# Changing a Nanobody Against a Small Bacterial Zinc Finger Protein

The target is a small CPxCG-related zinc finger protein from Bacteria, possibly one domain of it.

Target sequence: MNRIDRAFDTRPDLEREWLQDNTWCDACGEADLGMTSPYEYEQDGRIYVEGQCRRCGRQVRSEVKVENAG

Starting design, a nanobody numbered sequentially along its chain: EVQLLESGGGLVQPGGSLRLSCAASGRTSSIYNMGWFRQAPGKGREFVATIDWDDGSTYYGDSVKGRFTISRDNSKNTAYLQMNSLRAEDTAVYYCAATFLKIDHYYNDKLYPYWGQGTQVTVSS

Computed backbone of the complex, before any changes:
Amino acid sequence: MNRIDRAFDTRPDLEREWLQDNTWCDACGEADLGMTSPYEYEQDGRIYVEGQCRRCGRQVRSEVKVENAG
Amino acid sequence: EVQLLESGGGLVQPGGSLRLSCAASGRTSSIYNMGWFRQAPGKGREFVATIDWDDGSTYYGDSVKGRFTISRDNSKNTAYLQMNSLRAEDTAVYYCAATFLKIDHYYNDKLYPYWGQGTQVTVSS
Repeated sequence: MNRIDRAFDTRPDLEREWLQDNTWCDACGEADLGMTSPYEYEQDGRIYVEGQCRRCGRQVRSEVKVENAG
Repeated sequence: EVQLLESGGGLVQPGGSLRLSCAASGRTSSIYNMGWFRQAPGKGREFVATIDWDDGSTYYGDSVKGRFTISRDNSKNTAYLQMNSLRAEDTAVYYCAATFLKIDHYYNDKLYPYWGQGTQVTVSS
């Protein structure tokens, strides 16, 4: 697994907090349960924030926009 | 932060047309999708349309397919919603929304962090 770690804590505070609180969980079928232990990484040119659903504990992952000239 | 400003709402007769605009400002390079939701009085918010900001792919709610067209102007950071063949049931406040997530569930309003103030569209016979 070729993951490149990224610094989740360097995101703007509102985006970081929103990403933690608003994550789609396939098992629960809901988008606003949040995640624990958020971890940001790049894989195959895509950026992900991954953690565990706060309700069920299953892995959840959000793909976020790659900023080129942000 | 991203700020969204809608315009173009109004009163129109059934069968008529309107074009809504949503101008984005601020940290606009973070936008992945931009789209529209609507809310009629006493009802929940309904997905209308969204456009992928990078590749231009469009998605529509079933109730508006074939009648509404979403587009964007890259140079102005603006999305447009062309609404044709309007019906009484299209009466609602229309909200522009934007997200920085790549989302398979683009119809779910909880996955959009940025919202406009809303513009009223009234279709009256």

Every structure here, and every gain, loss or tie, is a computational estimate, not a measurement.

## 1. S30R, I31V, F100K and N108G

The starting design is the first incumbent. What happens when S30R and I31V in CDR1 are combined with F100K and N108G in CDR3?

Result: The changed design is less likely to bind, by the model, and the start remains the incumbent. F100 had rested against the target's E15, W18 and L19, and I31 had a backbone hydrogen bond to its K65. The new version has no reliable placement, so its contacts can't be read. One plausible reason is that lysine puts a charge where an aromatic ring had met greasy W18 and L19.

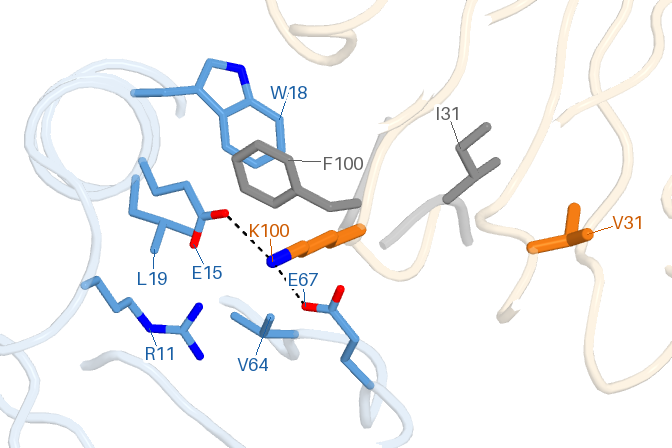
F100K and I31V, with the old side chains in gray, the new ones in orange and target residues including E15, W18 and L19 in blue. The close-ups each come from a single predicted structure, whose polar contacts are dashed; only those that persist from model to model count as bonds in the text.

## 2. K110F and P113L

Both changes fall in CDR3. How does the design respond to K110F together with P113L?

Result: This pair is disfavored by the calculation, so neither change is kept. In the incumbent, K110 forms a salt bridge with the target's D32, and P113 lies against its W18. The model gives no dependable pose for the replacements. Phenylalanine can't supply the positive charge that faced D32, which may explain the loss, though P113L was not tested apart from it.

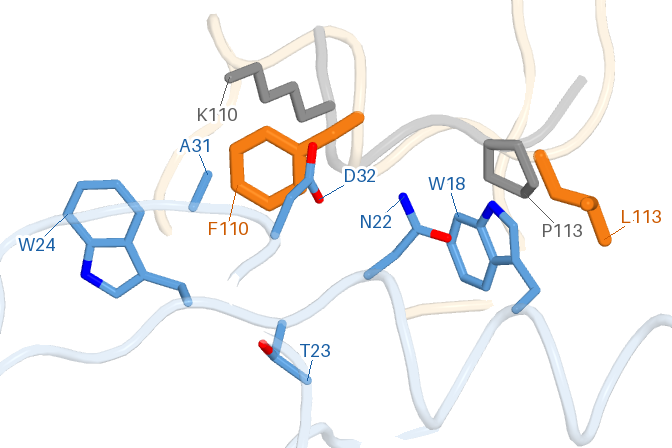
K110F and P113L, with target residues including W18, A31 and D32.

## 3. R27N and L101W

R27N is in CDR1 and L101W in CDR3. Does the pair help or hurt?

Result: It is less likely to bind, by the model, and the incumbent stands. R27 had paired its charge with the target's E15 and E67, despite sitting close to the like-charged R11, while L101 had packed against W18. Neither new side chain is placed with confidence. Tryptophan is much bulkier than leucine and may crowd this site, but the round can't separate that from the loss of arginine's charge.

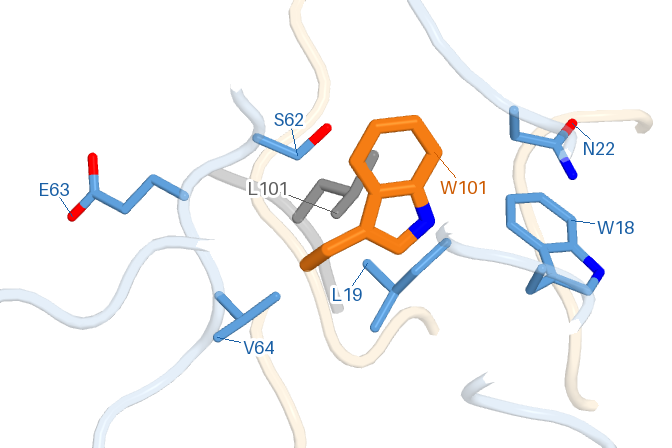
L101W, with target residues including W18, L19 and V64.

## 4. R27K, F100W and K110W

Here R27K keeps a positive charge in CDR1, while F100W and K110W bring two large aromatic rings into CDR3. What does the model make of them?

Result: The calculation disfavors the trio, and the incumbent is unchanged. F100 had covered the target's E15, W18 and L19, and K110 had bridged to D32. With no trustworthy pose, the new contacts are unknown. As with K110F, the lost charge opposite D32 is a possible cause, but three changes came together and none can be singled out.

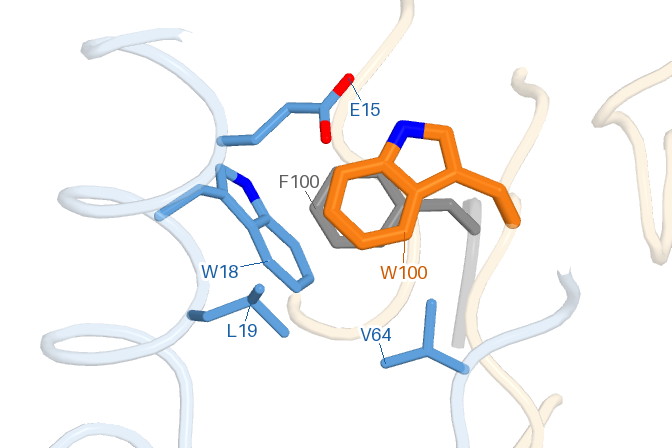
F100W, with the target's E15, W18, L19 and V64.

## 5. L101I and P113L

P113L returns, now beside L101I, also in CDR3. Where does this pairing lead?

Result: It is far more likely to bind, by the model, and becomes the incumbent, so I101 and L113 are carried forward. I101 still packs against the target's W18, as L101 did. L113 touches both L14 and W18, where P113 met only W18, and the unchanged F100 now also reaches V64. Leucine's longer greasy side chain probably suits this hydrophobic spot, though the credit belongs to the pair.

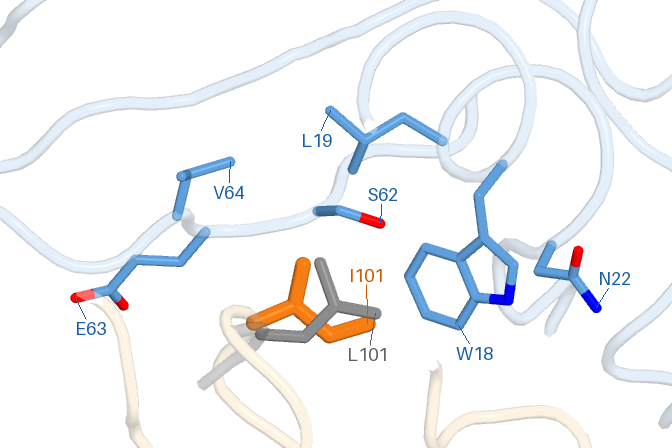
L101I, with target residues including W18, E63 and V64.

## 6. L111E and Y112F

Two neighbors in CDR3 change: L111E gains a negative charge, and Y112F loses only a hydroxyl. What follows?

Result: The design is strongly disfavored by the calculation, and the incumbent stays. L111 had packed against the target's A31, while Y112 had only grazed W18. No settled pose replaces those contacts. An acidic group is a poor substitute for leucine against alanine, which may account for much of the drop, but the two changes weren't separated.

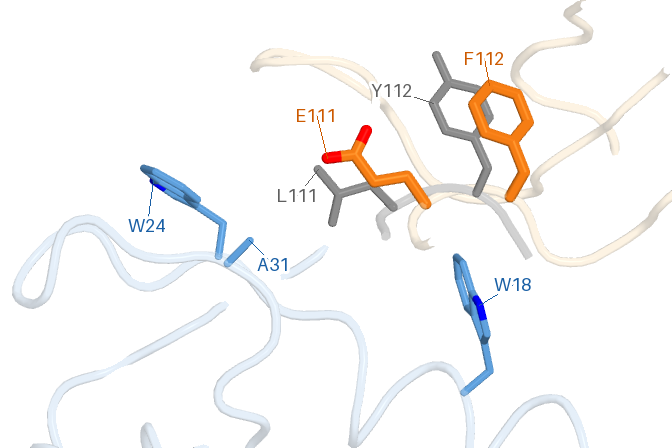
L111E and Y112F, with the target's W18, W24 and A31.

## 7. R27S and D54H

R27S shortens a CDR1 side chain, and D54H changes an acid in CDR2. Can the incumbent absorb both?

Result: By the model, this version is less likely to bind, and both changes are dropped. S27 loses arginine's charge pairing with the target's E15 and E67, and S30 no longer packs against E67. H54 still hydrogen-bonds to K65 and lies against it, but the salt bridge is gone. Losing aspartate's full negative charge beside a lysine may be part of the cost.

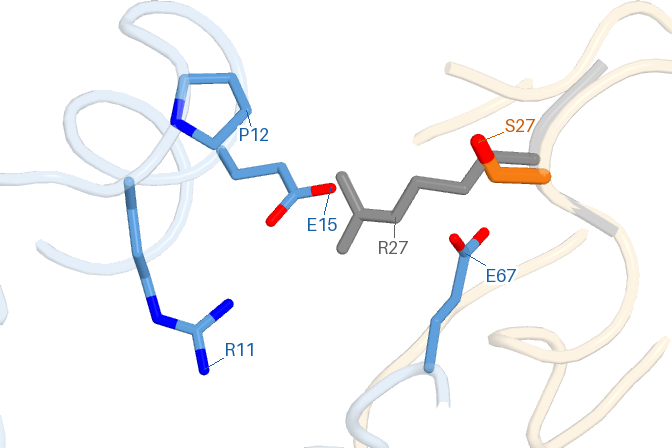
R27S, with the target's R11, P12, E15 and E67.

## 8. S29K, S30D and K110E

Charge is rearranged at three positions: S29K and S30D in CDR1, and K110E in CDR3. Which way does the prediction move?

Result: Sharply down: the design is far less likely to bind, by the model. The incumbent keeps S29, which bonds to the target's K65 and E67, S30, which rests on E67, and K110, which bridges to D32. The altered version has no credible pose. K110E sets a negative charge opposite negative D32, a likely source of repulsion, but the three changes can't be ranked.

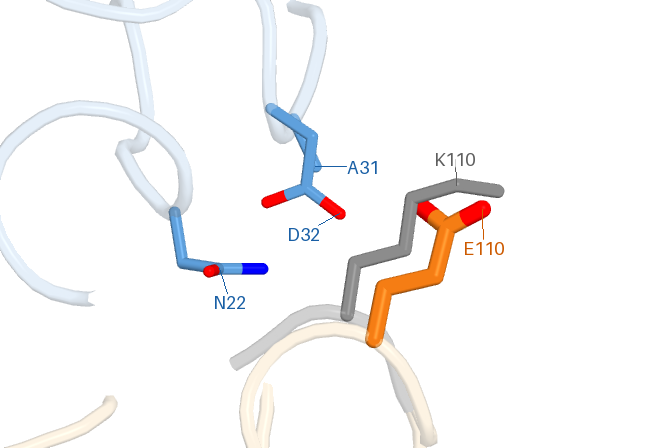
K110E, with the target's N22, A31 and D32.

## 9. R27Y and D54Y

Now tyrosine replaces a charged residue twice, through R27Y in CDR1 and D54Y in CDR2. Is an aromatic ring a fair exchange?

Result: Not here; the pair is strongly disfavored by the calculation, and the incumbent holds. Y27 finds no lasting partner on the target, whereas R27 had paired with E15 and E67. Y54 packs against K65 but can't replace the salt bridge. S29 also loses its bonds to K65 and E67, and S30 its contact with E67. The missing charge at 54 may contribute, as it may have with D54H.

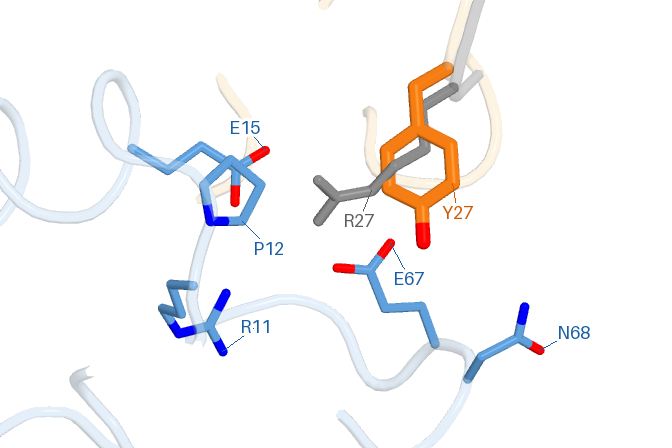
R27Y, with target residues including R11, E15 and E67.

## 10. Y32Q, T99L and F100N

Y32Q is in CDR1, while T99L and F100N are in CDR3. What do two polar replacements and one greasy one do together?

Result: They leave the design far less likely to bind, by the model, and none is retained. Y32 had hydrogen-bonded to the target's E63 and covered E63, V64 and K65. F100 had lain against E15, W18, L19 and V64; T99 had hardly met W18. The new pose is too uncertain to read. Polar asparagine is probably a poor match for the greasy surface under F100, though it was not tested alone.

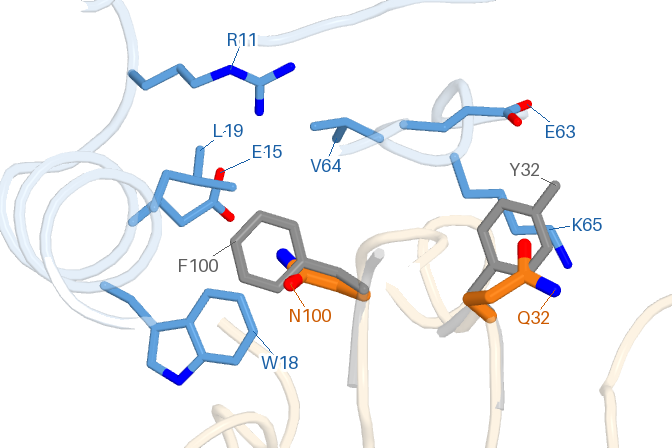
F100N and Y32Q, with target residues including W18, L19, E63 and K65.

## 11. R27I and Y112F

R27I puts a greasy side chain in CDR1, and Y112F returns in CDR3. Does the balance shift?

Result: Barely, if at all. The calculation finds the design about as likely to bind as the incumbent, which is kept. I27 has no lasting target contact, so the pairing with E15 and E67 is lost, as is S30's contact with E67. F112 grazes W18 just as Y112 did, and N108 gains a contact with A31. The contacts don't explain why so much lost charge pairing costs so little.

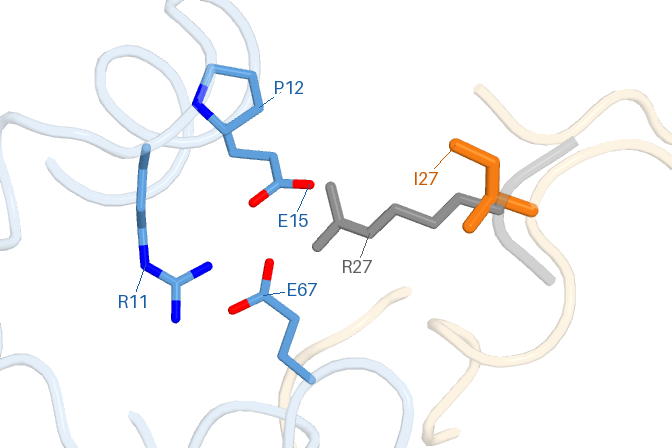
R27I, with the target's R11, P12, E15 and E67.

## 12. Y32T, L111Y, L113Q and Y114L

One CDR1 change, Y32T, joins three in CDR3: L111Y, L113Q and Y114L. How does the set fare?

Result: It is strongly disfavored by the calculation, leaving the incumbent in place. Y32 had covered the target's E63, V64 and K65; L111 had packed against A31, L113 against L14 and W18, and Y114 had lightly met L14 and E15. No convincing pose shows what replaces them. Polar glutamine probably suits the L14 and W18 patch less well than leucine, but four changes share the result.

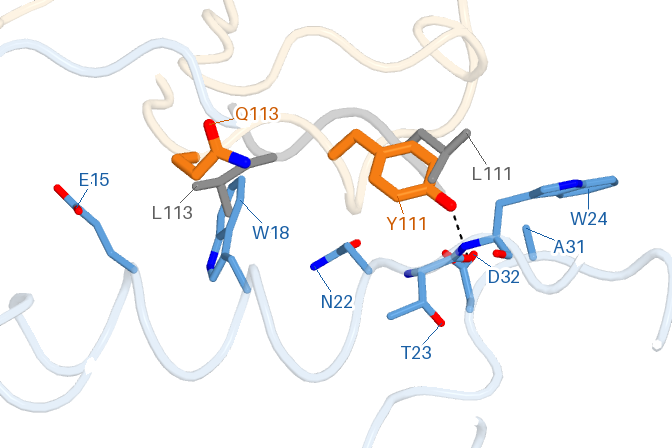
L111Y and L113Q, with target residues including W18, W24 and A31.

## 13. S29N, I31L, D54W and I101V

CDR1 receives S29N and I31L, CDR2 receives D54W, and CDR3 receives I101V. Do these add up to a gain?

Result: No; the design is far less likely to bind, by the model, and the incumbent remains. Some contacts survive: N29's side chain bonds to the backbone of the target's E67, V101 touches W18 and S62, and R27 adds P12. But L31 and F100 lose their backbone bonds to K65, and W54 packs there without a salt bridge. Tryptophan's lack of negative charge is one possible reason.

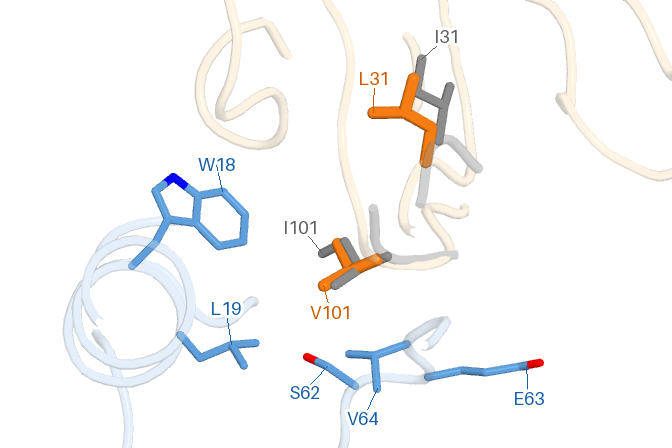
I101V and I31L, with target residues including W18, S62 and V64.

## 14. F100L and I101P

Two adjacent CDR3 residues change, F100L and I101P. What becomes of this stretch?

Result: The calculation disfavors the pair, and the incumbent keeps F100 and I101. L100 still meets the target's E15 and L19 but loses W18, V64 and the backbone bond to K65. P101 stays against W18, and R27 gains P12, while S29 and S30 lose their contacts with K65 and E67. The smaller greasy contact at 100 may matter, but proline's effect can't be separated.

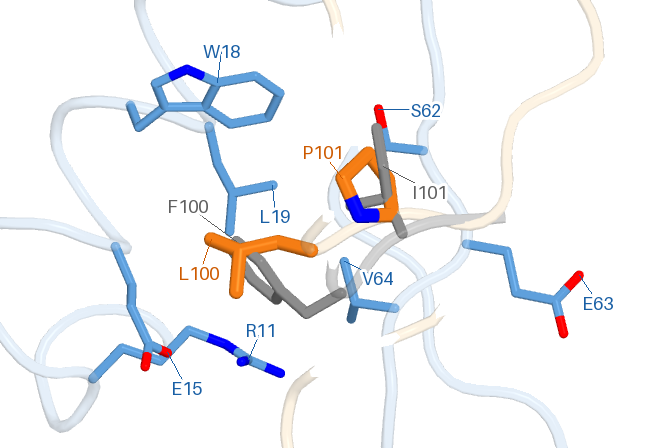
F100L and I101P, with target residues including E15, W18, L19 and V64.

## 15. F100I, I103L and D104T

Position 100 changes again, to isoleucine, alongside I103L and D104T, all in CDR3. What is the outcome?

Result: The design is more likely to bind, by the model, and is the new incumbent, with all three changes carried forward. I100 keeps F100's contacts with the target's E15, W18 and L19, though not V64 or the backbone bond to K65. Positions 103 and 104 have no lasting target contact before or after. R27 gains P12 and packing on E15, and Y114 gains L14, while S29, S30 and D54 lose contacts. Isoleucine may suit the site by staying greasy with less bulk, but the contacts alone don't settle it.

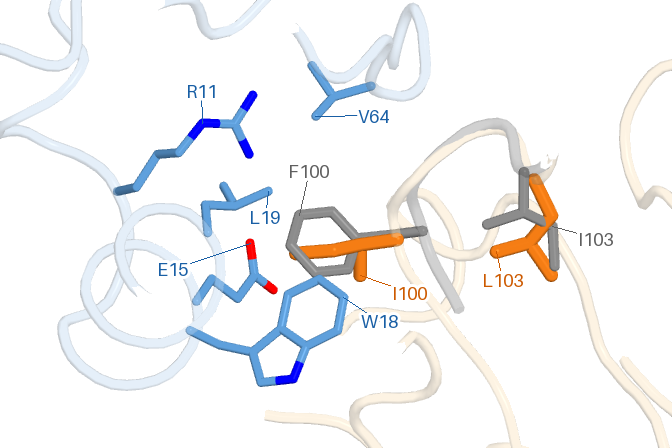
F100I and I103L, with target residues including E15, W18 and L19.

## 16. R27Y, L111F, Y112I and L113I

R27Y is tried again in CDR1, with L111F, Y112I and L113I in CDR3. Do other greasy side chains serve as well?

Result: This set is strongly disfavored by the calculation, so the incumbent stands. Y27 again holds nothing steadily. F111 moves from the target's T23 and A31 to W24, and I113 trades L14 for E15 while keeping W18. I112 merely brushes W18, as Y112 did, and D54 regains its bridge to K65. Swapping a greasy neighbor for a charged one at 113 may hurt, but no single change is isolated.

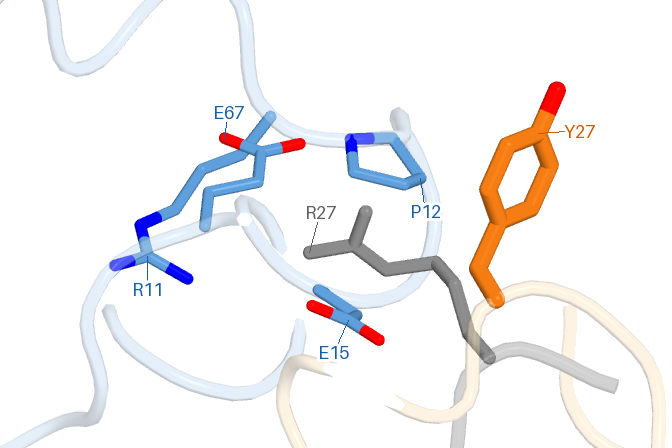
R27Y, with the target's R11, P12, E15 and E67.

## 17. Y32S, M34V, K102Y and Y107E

Y32S and M34V alter CDR1, while K102Y and Y107E alter CDR3. What does the model predict for the four?

Result: They make the design more likely to bind, by the model, and all four enter the incumbent. S32 keeps only the target's K65 from Y32's wider contacts. Y102 retains the backbone bond to E63 and extends its packing from E63 to V64 and K65. M34V and Y107E sit away from steady contact. I100 and D54 regain bonds to K65, though K110 loses its bridge to D32. An uncharged aromatic ring at 102 probably sits more easily beside K65 than lysine did, but the gain is shared.

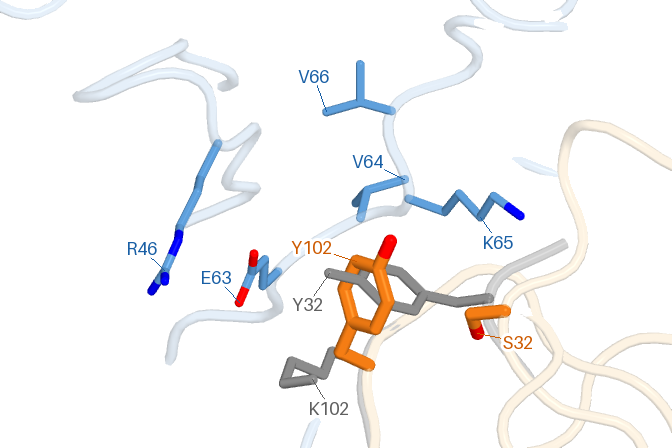
K102Y and Y32S, with target residues including E63, V64 and K65.

## 18. S30K, D54K, K110T and L111V

Changes now span all three loops: S30K in CDR1, D54K in CDR2, and K110T and L111V in CDR3. How well are they tolerated?

Result: Poorly: the design is far less likely to bind, by the model, and the incumbent is untouched. It keeps S30 on the target's E67, D54 bridged to K65, K110 against D32, and L111 against T23 and A31. The new arrangement can't be placed reliably. D54K sets one lysine facing another, so repulsion is a reasonable suspect among four changes.

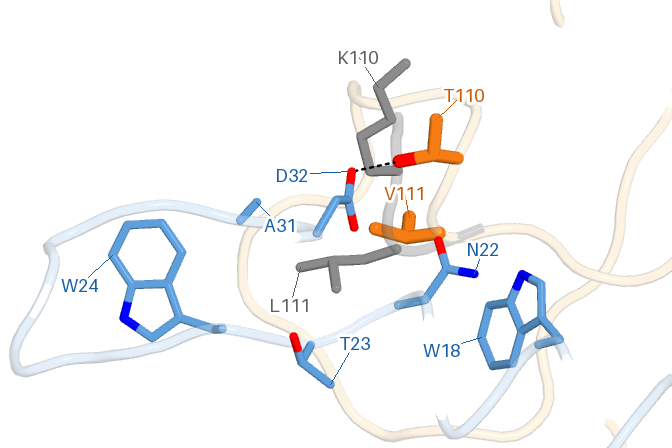
L111V and K110T, with target residues including T23, A31 and D32.

## 19. I100L, Y102K and N108T

Three CDR3 changes come together: I100L, Y102K and N108T. Is the incumbent improved?

Result: No, the trio is disfavored by the calculation. L100 keeps its backbone bond to the target's K65 and its contact with E15 but loses W18 and L19. K102 keeps E63 but gives up V64 and K65, and I101 also loses V64. T108 only skims A31, and S29 gains a backbone bond to K65. Reduced greasy contact at 100 is a plausible cause, as it was with F100L, though not an isolated one.

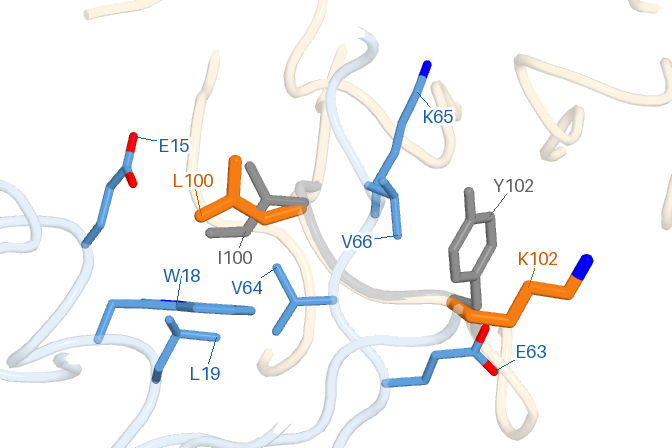
I100L and Y102K, with target residues including W18, L19, V64 and K65.

## The final design

The round 17 incumbent is the overall best, and the model rates it far more likely to bind than the start. It carries Y32S, M34V, F100I, L101I, K102Y, I103L, D104T, Y107E and P113L.

Final design: EVQLLESGGGLVQPGGSLRLSCAASGRTSSISNVGWFRQAPGKGREFVATIDWDDGSTYYGDSVKGRFTISRDNSKNTAYLQMNSLRAEDTAVYYCAATIIYLTHYENDKLYLYWGQGTQVTVSS

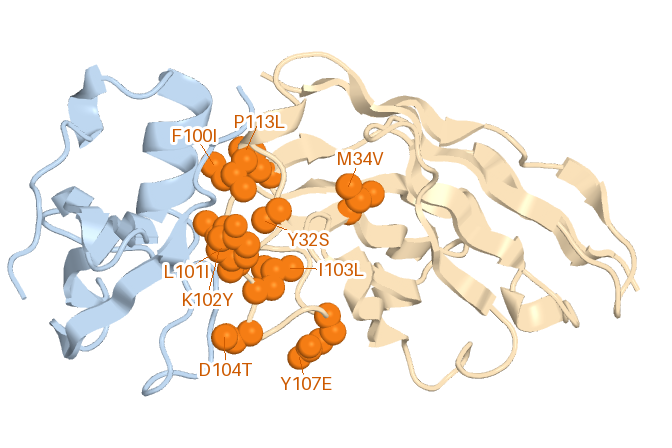
The whole final complex, target in pale blue and binder in pale orange, with side chains that differ from the start as orange spheres.

## What this target wants from a binder

The predictions favor a greasy CDR3 center against the target's L14, W18, L19 and V64. At 100, isoleucine does best in company, while lysine, tryptophan, asparagine and leucine appear only in losing rounds. Isoleucine at 101 and leucine at 113 rose together; P113L also appeared in a losing round, so it is no guarantee. Leucine at 111 belongs by T23 and A31, and every replacement tried there came in a heavily losing set.

Around that center, charge should be matched. The predictions favor aspartate at 54 facing K65 and lysine at 110 facing D32; no substitute at either appears in a winning round. Arginine at 27 suits E15 and E67, but R27I came out level, so its charge looks helpful rather than essential. At 102, tyrosine is favored over lysine, with the credit shared. Small serines at 29 and 30 and isoleucine at 31 are also best left alone, on this evidence.

What to avoid, by the same predictions, is a polar or charged side chain over the greasy patch, a like charge opposite D32 or K65, and extra bulk at 100 or 101. Most changes were tested in groups, so these are leanings, not proofs.